Interviewer: The target is a DUF4268 domain-containing protein from Adlercreutzia, possibly just one domain of it.

Target sequence: MVKMSGELTETERVKLSYWTKYHEIAQENSEFMALFKPRKPSKDHWSTLGCGSSEYHMALLIDTQHKRIGIEFYVPDNKEIGHRAISLRDKFEAVLQLKAAPFDAKKASGLRFYKDGYDIKGKPEKWSSFIATQLRWAIAMKELIDELGL

Starting minibinder: QLLISPAALAALPPAQYAALFRLVRRYVRAQGAGLEGEERRRRQRRARDAFFERYMDPDSPPYDDLRAFYIELRAEFDREDREEDRRRQ

In silico complex, binder last:
Amino acid sequence: MVKMSGELTETERVKLSYWTKYHEIAQENSEFMALFKPRKPSKDHWSTLGCGSSEYHMALLIDTQHKRIGIEFYVPDNKEIGHRAISLRDKFEAVLQLKAAPFDAKKASGLRFYKDGYDIKGKPEKWSSFIATQLRWAIAMKELIDELGL
Amino acid sequence: QLLISPAALAALPPAQYAALFRLVRRYVRAQGAGLEGEERRRRQRRARDAFFERYMDPDSPPYDDLRAFYIELRAEFDREDREEDRRRQ
Repeated sequence: MVKMSGELTETERVKLSYWTKYHEIAQENSEFMALFKPRKPSKDHWSTLGCGSSEYHMALLIDTQHKRIGIEFYVPDNKEIGHRAISLRDKFEAVLQLKAAPFDAKKASGLRFYKDGYDIKGKPEKWSSFIATQLRWAIAMKELIDELGL
Repeated sequence: QLLISPAALAALPPAQYAALFRLVRRYVRAQGAGLEGEERRRRQRRARDAFFERYMDPDSPPYDDLRAFYIELRAEFDREDREEDRRRQ
């Protein structure tokens, strides 16, 4: 059960705190800030990154339950773009050094990537390291998107 | 109160899926009826989040489409809130 207006669960508070630290660290990374505008911290398991089109976006991902962090290329409603991205999954995998989990749902499609071993709830002292990894993934994915002309 | 399993929701035909989204939007809007400002916003956010919490798991079958609806619905109400704030200035 998710509660707003100051009634956050422990897990939601952890996620909000993680994104708050992300927001602080991202603002100090000039390479990242040249490409992105970090969104306001929230309780969500994602943080959206615009990447040059109204047809798709990127998102950084956290998963406190399965102890993983991730990144995705998300196309809410354009199967031509989404299927093209899926057909290019090997290029995304190469620049990220991660295995792609393609998705092709009713309207949405794209590529999702996770890496295990990132215990956000249990290892808060490692958040700066987790965030640094996500910033590198975001930069690499954005540069690939630009190269491919998506 | 409508309870739809993740699998059943994922299996809905497109027309029924669109109809469901319209019903959810109407329901959320109604939770703010007769309220203004932060109280209206709080009630509407609570109703929205209560509906979507069941599906906001990347491993859940309807996740990828319902997350798009959730984001769209949040953006719609945020725009209305910003317009309300501008009118009061």

Designer: Every structure and binding outcome here comes from computation, not measurement.

Interviewer: The first round puts E38D+D65K+R67S into the binder. What happens?

Designer: It ranks far worse, with no reliable placement on the target. In the starting binder, R67 lies against target W46 and Y74 and forms a salt bridge with target E72, while D65 hydrogen-bonds to the backbone of target K106, K107 and A108. Serine loses reach and charge, and lysine brings positive charge toward target lysines. Either could matter; binder E38 has no lasting contact.

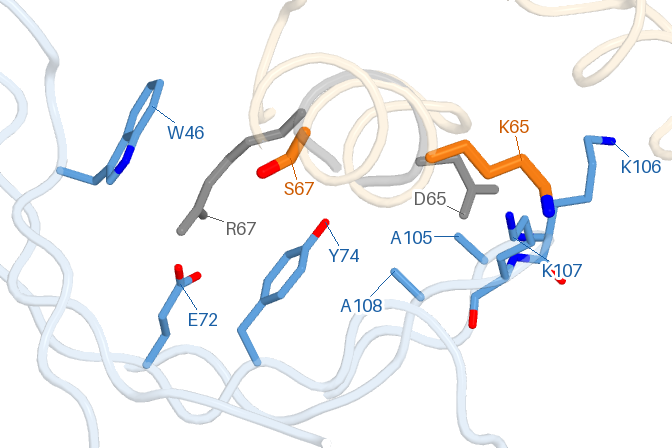
R67S and D65K overlaid on the earlier pose near target W46, E72, Y74 and K106, with old side chains gray, new ones orange and target residues blue. These views use one predicted model apiece and draw its polar contacts as dashes; some don't hold up in repeat predictions, and the text doesn't count them.

Interviewer: How about Y17R+D65E?

Designer: Computed binding holds about level, so the starting design remains the current lead. Both positions let go of target K106 and the binder resettles, bringing its M56 against target H45. D65's contacts therefore seem dispensable, at least in this combination.

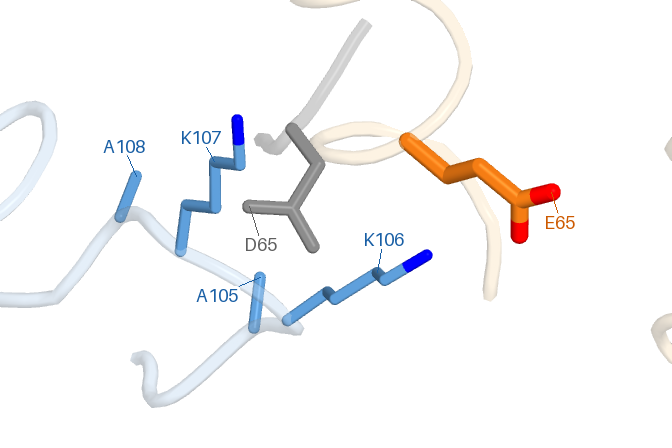
D65E with target A105 through A108.

Interviewer: And Y63L?

Designer: Predicted affinity decreases sharply, and the complex becomes uncertain. Y63, in binder helix 4, rests against target H45 and hydrogen-bonds to it. Leucine is hydrophobic but has neither a ring nor a polar group, so one or both probably matter.

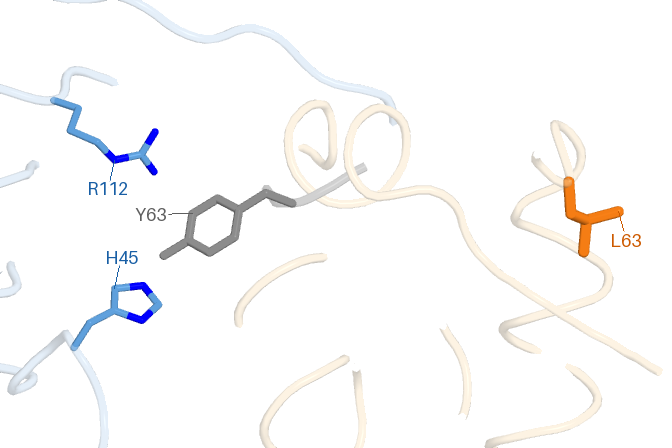
Y63L overlaid on the earlier pose by target H45 and R112.

Interviewer: What does Y63M+D65L do?

Designer: It ranks much worse, again without a dependable binding mode. Flexible methionine cannot reproduce tyrosine's ring against target H45, and leucine cannot make aspartate's side-chain hydrogen bonds. Their effects aren't separated.

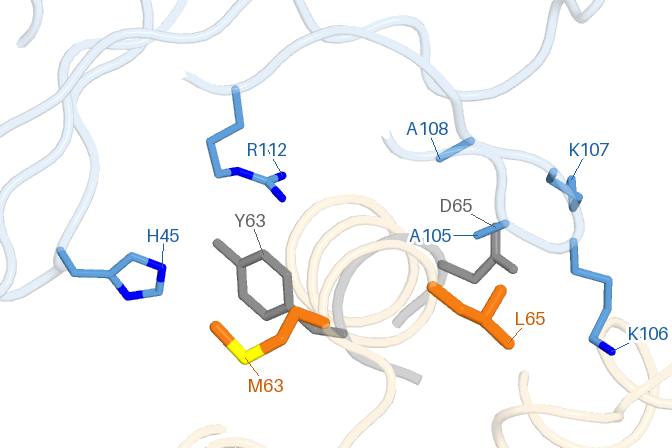
Y63M and D65L overlaid on the earlier pose near target H45, K106 and R112.

Interviewer: What about Y63N?

Designer: Computed binding goes far down, with no trustworthy arrangement. Asparagine can hydrogen-bond but is short, which suggests that polarity alone cannot replace a large ring at target H45.

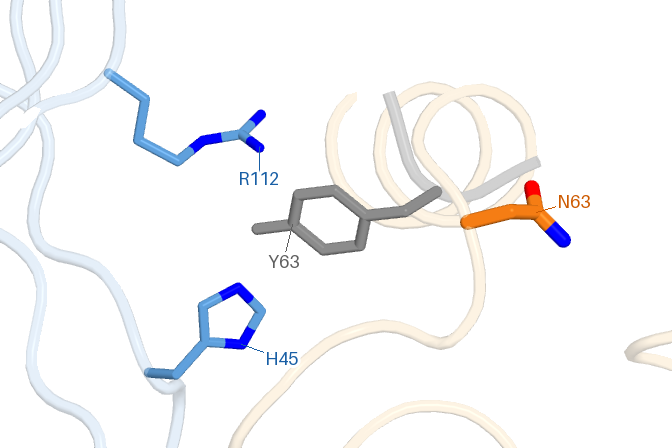
Y63N with target H45 and R112.

Interviewer: Next is R45A+E53R.

Designer: The ranking hardly moves. Both sit in binder helix 3, where R45 has no stable contact. E53 touches target M1 and hydrogen-bonds to its backbone; arginine gives that up, apparently at little cost.

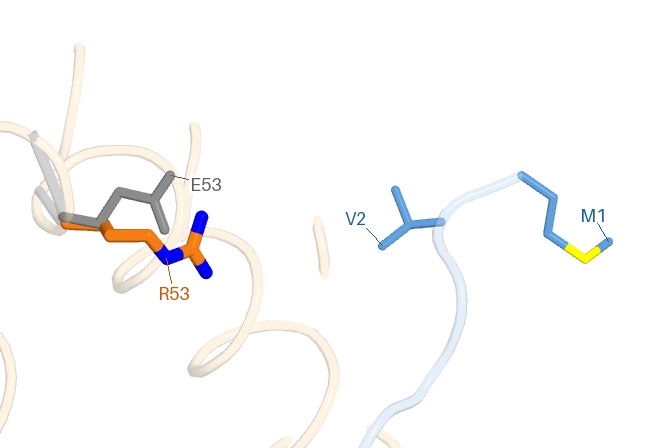
E53R with target M1 and V2.

Interviewer: And E53T alone?

Designer: Predicted affinity is essentially unchanged. Threonine also loses target M1, so that chain-end contact seems to contribute little. The starting design is still the current lead.

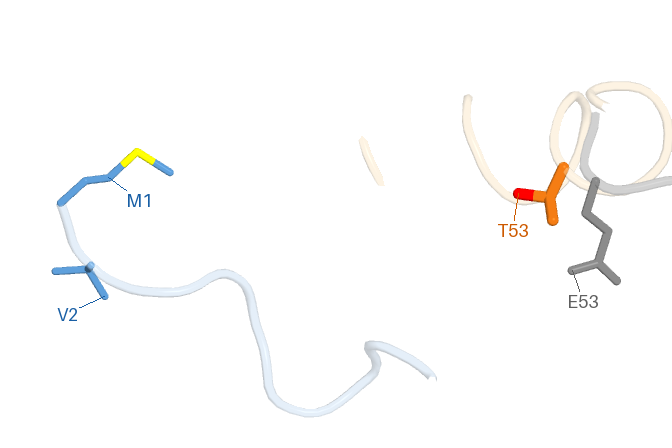
E53T with target M1 and V2.

Interviewer: How does Y17D fare?

Designer: It is predicted to bind more tightly and becomes the current lead. Tyrosine in binder helix 2 only leans on target K106; aspartate keeps that contact and adds a salt bridge. The binder also moves, pairing its R46 with target E12 while shedding some backbone hydrogen bonds. The gain may reflect both the charge match and the repositioning.

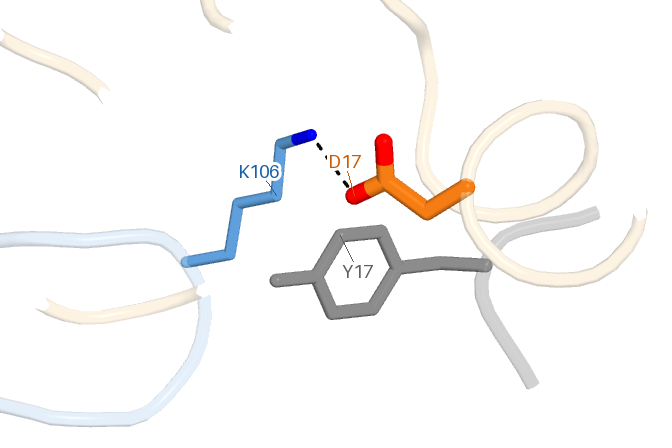
Y17D with target K106.

Interviewer: Now Y63W?

Designer: It ranks worse. Tryptophan keeps the hydrogen bond and contact with target H45, but leans on target W46 instead of target R112. The binder shifts, and its R46 loses target E12. A ring seems to preserve a defined complex, though this bulkier one may fit less well.

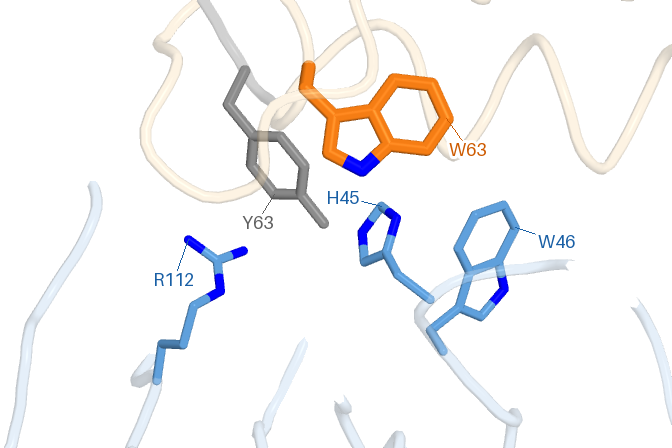
Y63W with target H45, W46 and R112.

Interviewer: What comes of R43E+D59H?

Designer: Computed binding goes down. D59, in the binder loop before helix 4, forms a salt bridge with target R68, whereas histidine only grazes target H66 and R68. That lost pairing is a plausible cause, but position 43 also loses a faint touch on target M4, and the binder repositions.

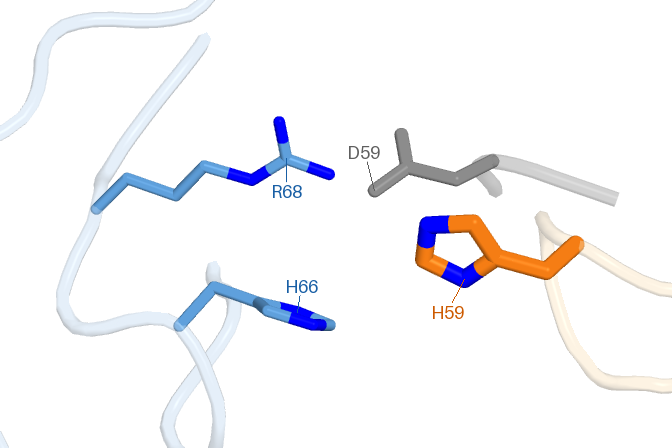
D59H with target H66 and R68.

Interviewer: And R42E+R43K?

Designer: Predicted affinity decreases. Binder R42 has no persistent partner in the current lead, but glutamate there lands against target E7, where like charges may repel. Lysine at 43 loses the slight contact with target M4, so the blame can't be assigned cleanly.

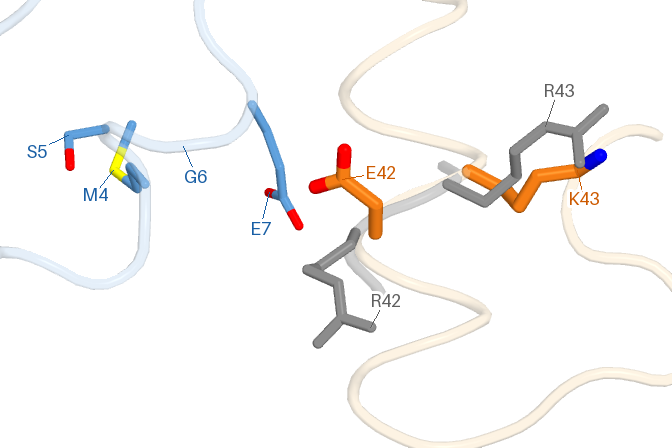
R42E and R43K with target M4 through E7.

Interviewer: What about V28F+A33L+E38R?

Designer: This ranks better, and all three carry into the current lead. They lie in binder helix 2, the following loop and helix 3, and none has a lasting target contact before or after. The contacts don't explain the gain.

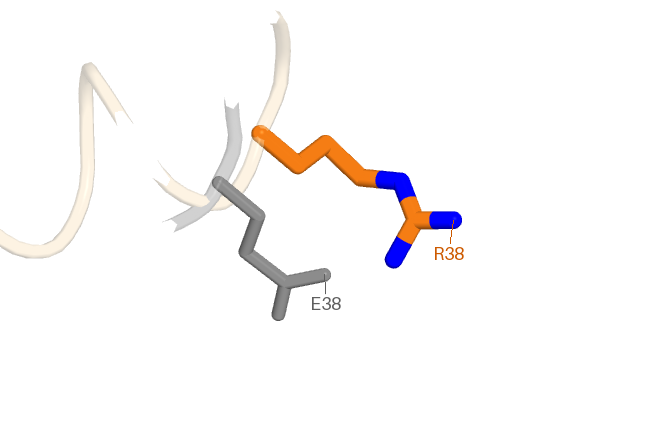
E38R, with no target residue near enough to draw.

Interviewer: How does R67S do by itself?

Designer: It is predicted to bind far more weakly, and its placement becomes unreliable. Serine can neither cover target W46 nor pair with target E72. This isolates R67 in helix 4 as important, despite its nearness to the like-charged target R112.

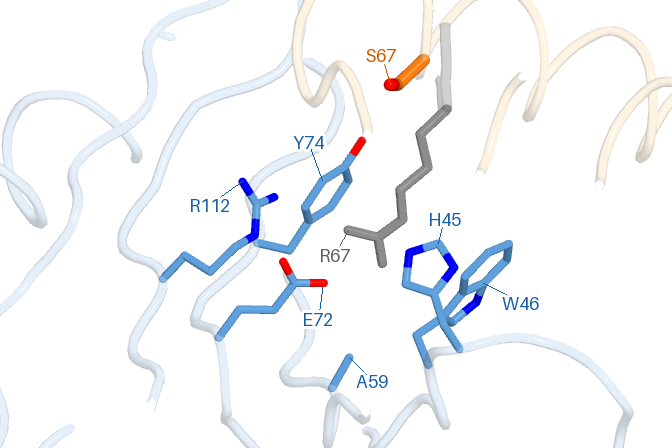
R67S overlaid on the earlier pose near target W46, E72, Y74 and R112.

Interviewer: Then D17Y+F77W?

Designer: Computed binding goes up, making this the current lead. By now binder D17 only brushes target K106, and the restored tyrosine has no regular contact. Neither ring at 77, in helix 4, engages the target, and binder L12 and D65 each lose a contact with target K106. None of that accounts for the improvement, and neither replacement can take sole credit.

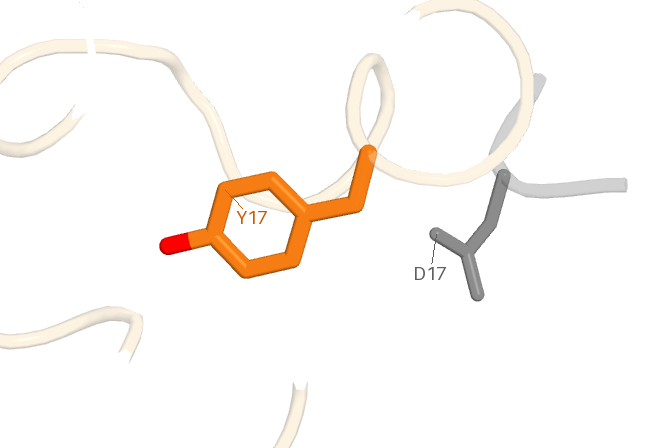
D17Y with the old binder overlaid on the new pose and no target residue near enough to draw.

Interviewer: What happens with R43P+D49R?

Designer: Predicted affinity decreases steeply. D49 in binder helix 3 forms a salt bridge with target K43; arginine pairs with target D44 instead. As the binder shifts, its E53 loses a salt bridge it now has with target K15 and approaches the like-charged target D44. Proline, which just grazes target M4, could also distort the helix.

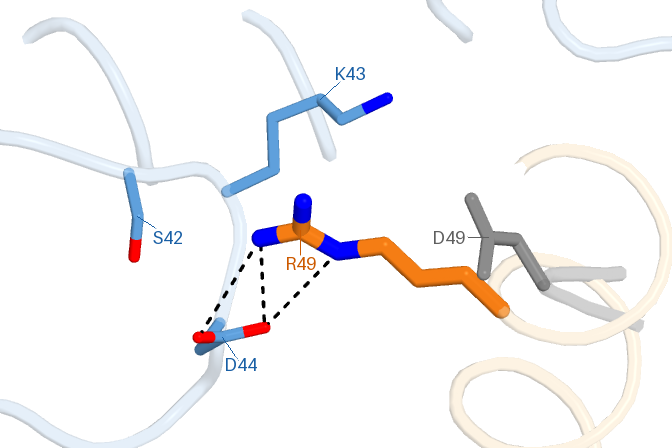
D49R with target S42, K43 and D44.

Interviewer: And R43L+E53D+R67L?

Designer: It ranks far worse, with no credible docked arrangement. Leucine at 67 might touch target W46 and Y74 but cannot pair with target E72, which fits the serine result. The shorter aspartate at 53 may also miss target K15, so the cause isn't isolated. Binder R43 has no firm contact to lose.

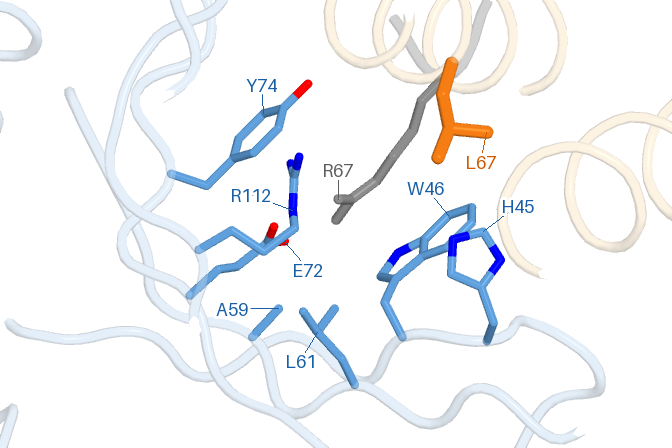
R67L overlaid on the earlier pose near target W46, E72, Y74 and R112.

Interviewer: How about M56I+Y70Q?

Designer: Computed binding drops heavily, and the binder's position becomes uncertain. Its loop residue M56 rests on target H45, and Y70 in helix 4 on target W46. Branched isoleucine and polar glutamine may cover those rings poorly, though either could be responsible.

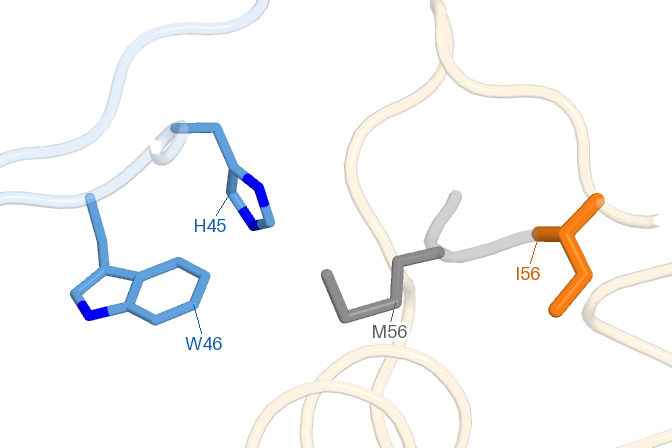
M56I overlaid on the earlier pose by target H45 and W46.

Interviewer: What does E53R do alone?

Designer: It is predicted to bind much more weakly. Glutamate pairs with target K15, though close to target E12; arginine loses that bridge and only skims E12. Binder D49, M56 and P58 lose packing contacts too. The same replacement is tolerated earlier alongside R45A, when position 53 faces target M1, so its cost probably depends on its surroundings.

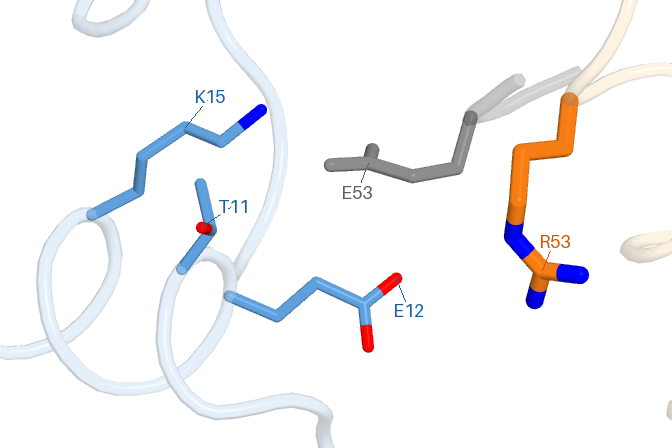
E53R with target T11, E12 and K15.

Interviewer: Which design comes out best overall?

Designer: The one carrying V28F+A33L+E38R+F77W, with tyrosine back at 17. It ranks far better than the start and has a confidently predicted interface, although none of those replacements keeps contact with the target.

Final sequence: QLLISPAALAALPPAQYAALFRLVRRYFRAQGLGLEGRERRRRQRRARDAFFERYMDPDSPPYDDLRAFYIELRAEWDREDREEDRRRQ

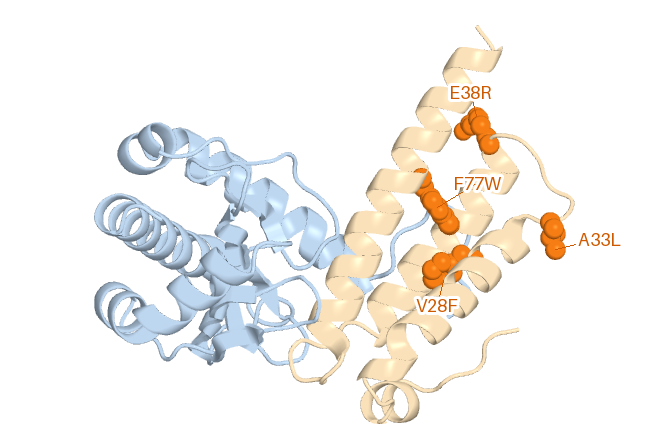
The whole final complex, with the target pale blue, the binder pale orange and side chains that differ from the start as orange spheres.

Interviewer: So what does this target want from a binder?

Designer: The predictions favor covering target H45 and W46 with binder helix 4 and the loop before it. The clearest preferences are tyrosine at 63, offering H45 a ring and a hydrogen bond, and arginine at 67, lying across target W46 and Y74 while pairing with target E72. Binder M56, Y70 and I71 add hydrophobic cover, though their individual contributions are unresolved.

Around that patch, they favor complementary charges. Binder D49, E53 and D59 meet target K43, K15 and R68, respectively. Binder D64, E72 and R74 pair with target R112, K107 and D44, but go untested. Avoid nonaromatic or bulkier residues at 63, shorter uncharged ones at 67, and arginine at 53 once it faces target K15. Reversing the charge at 49, removing it at 59 or putting an acid near target E7 also looks risky, on evidence from combined replacements.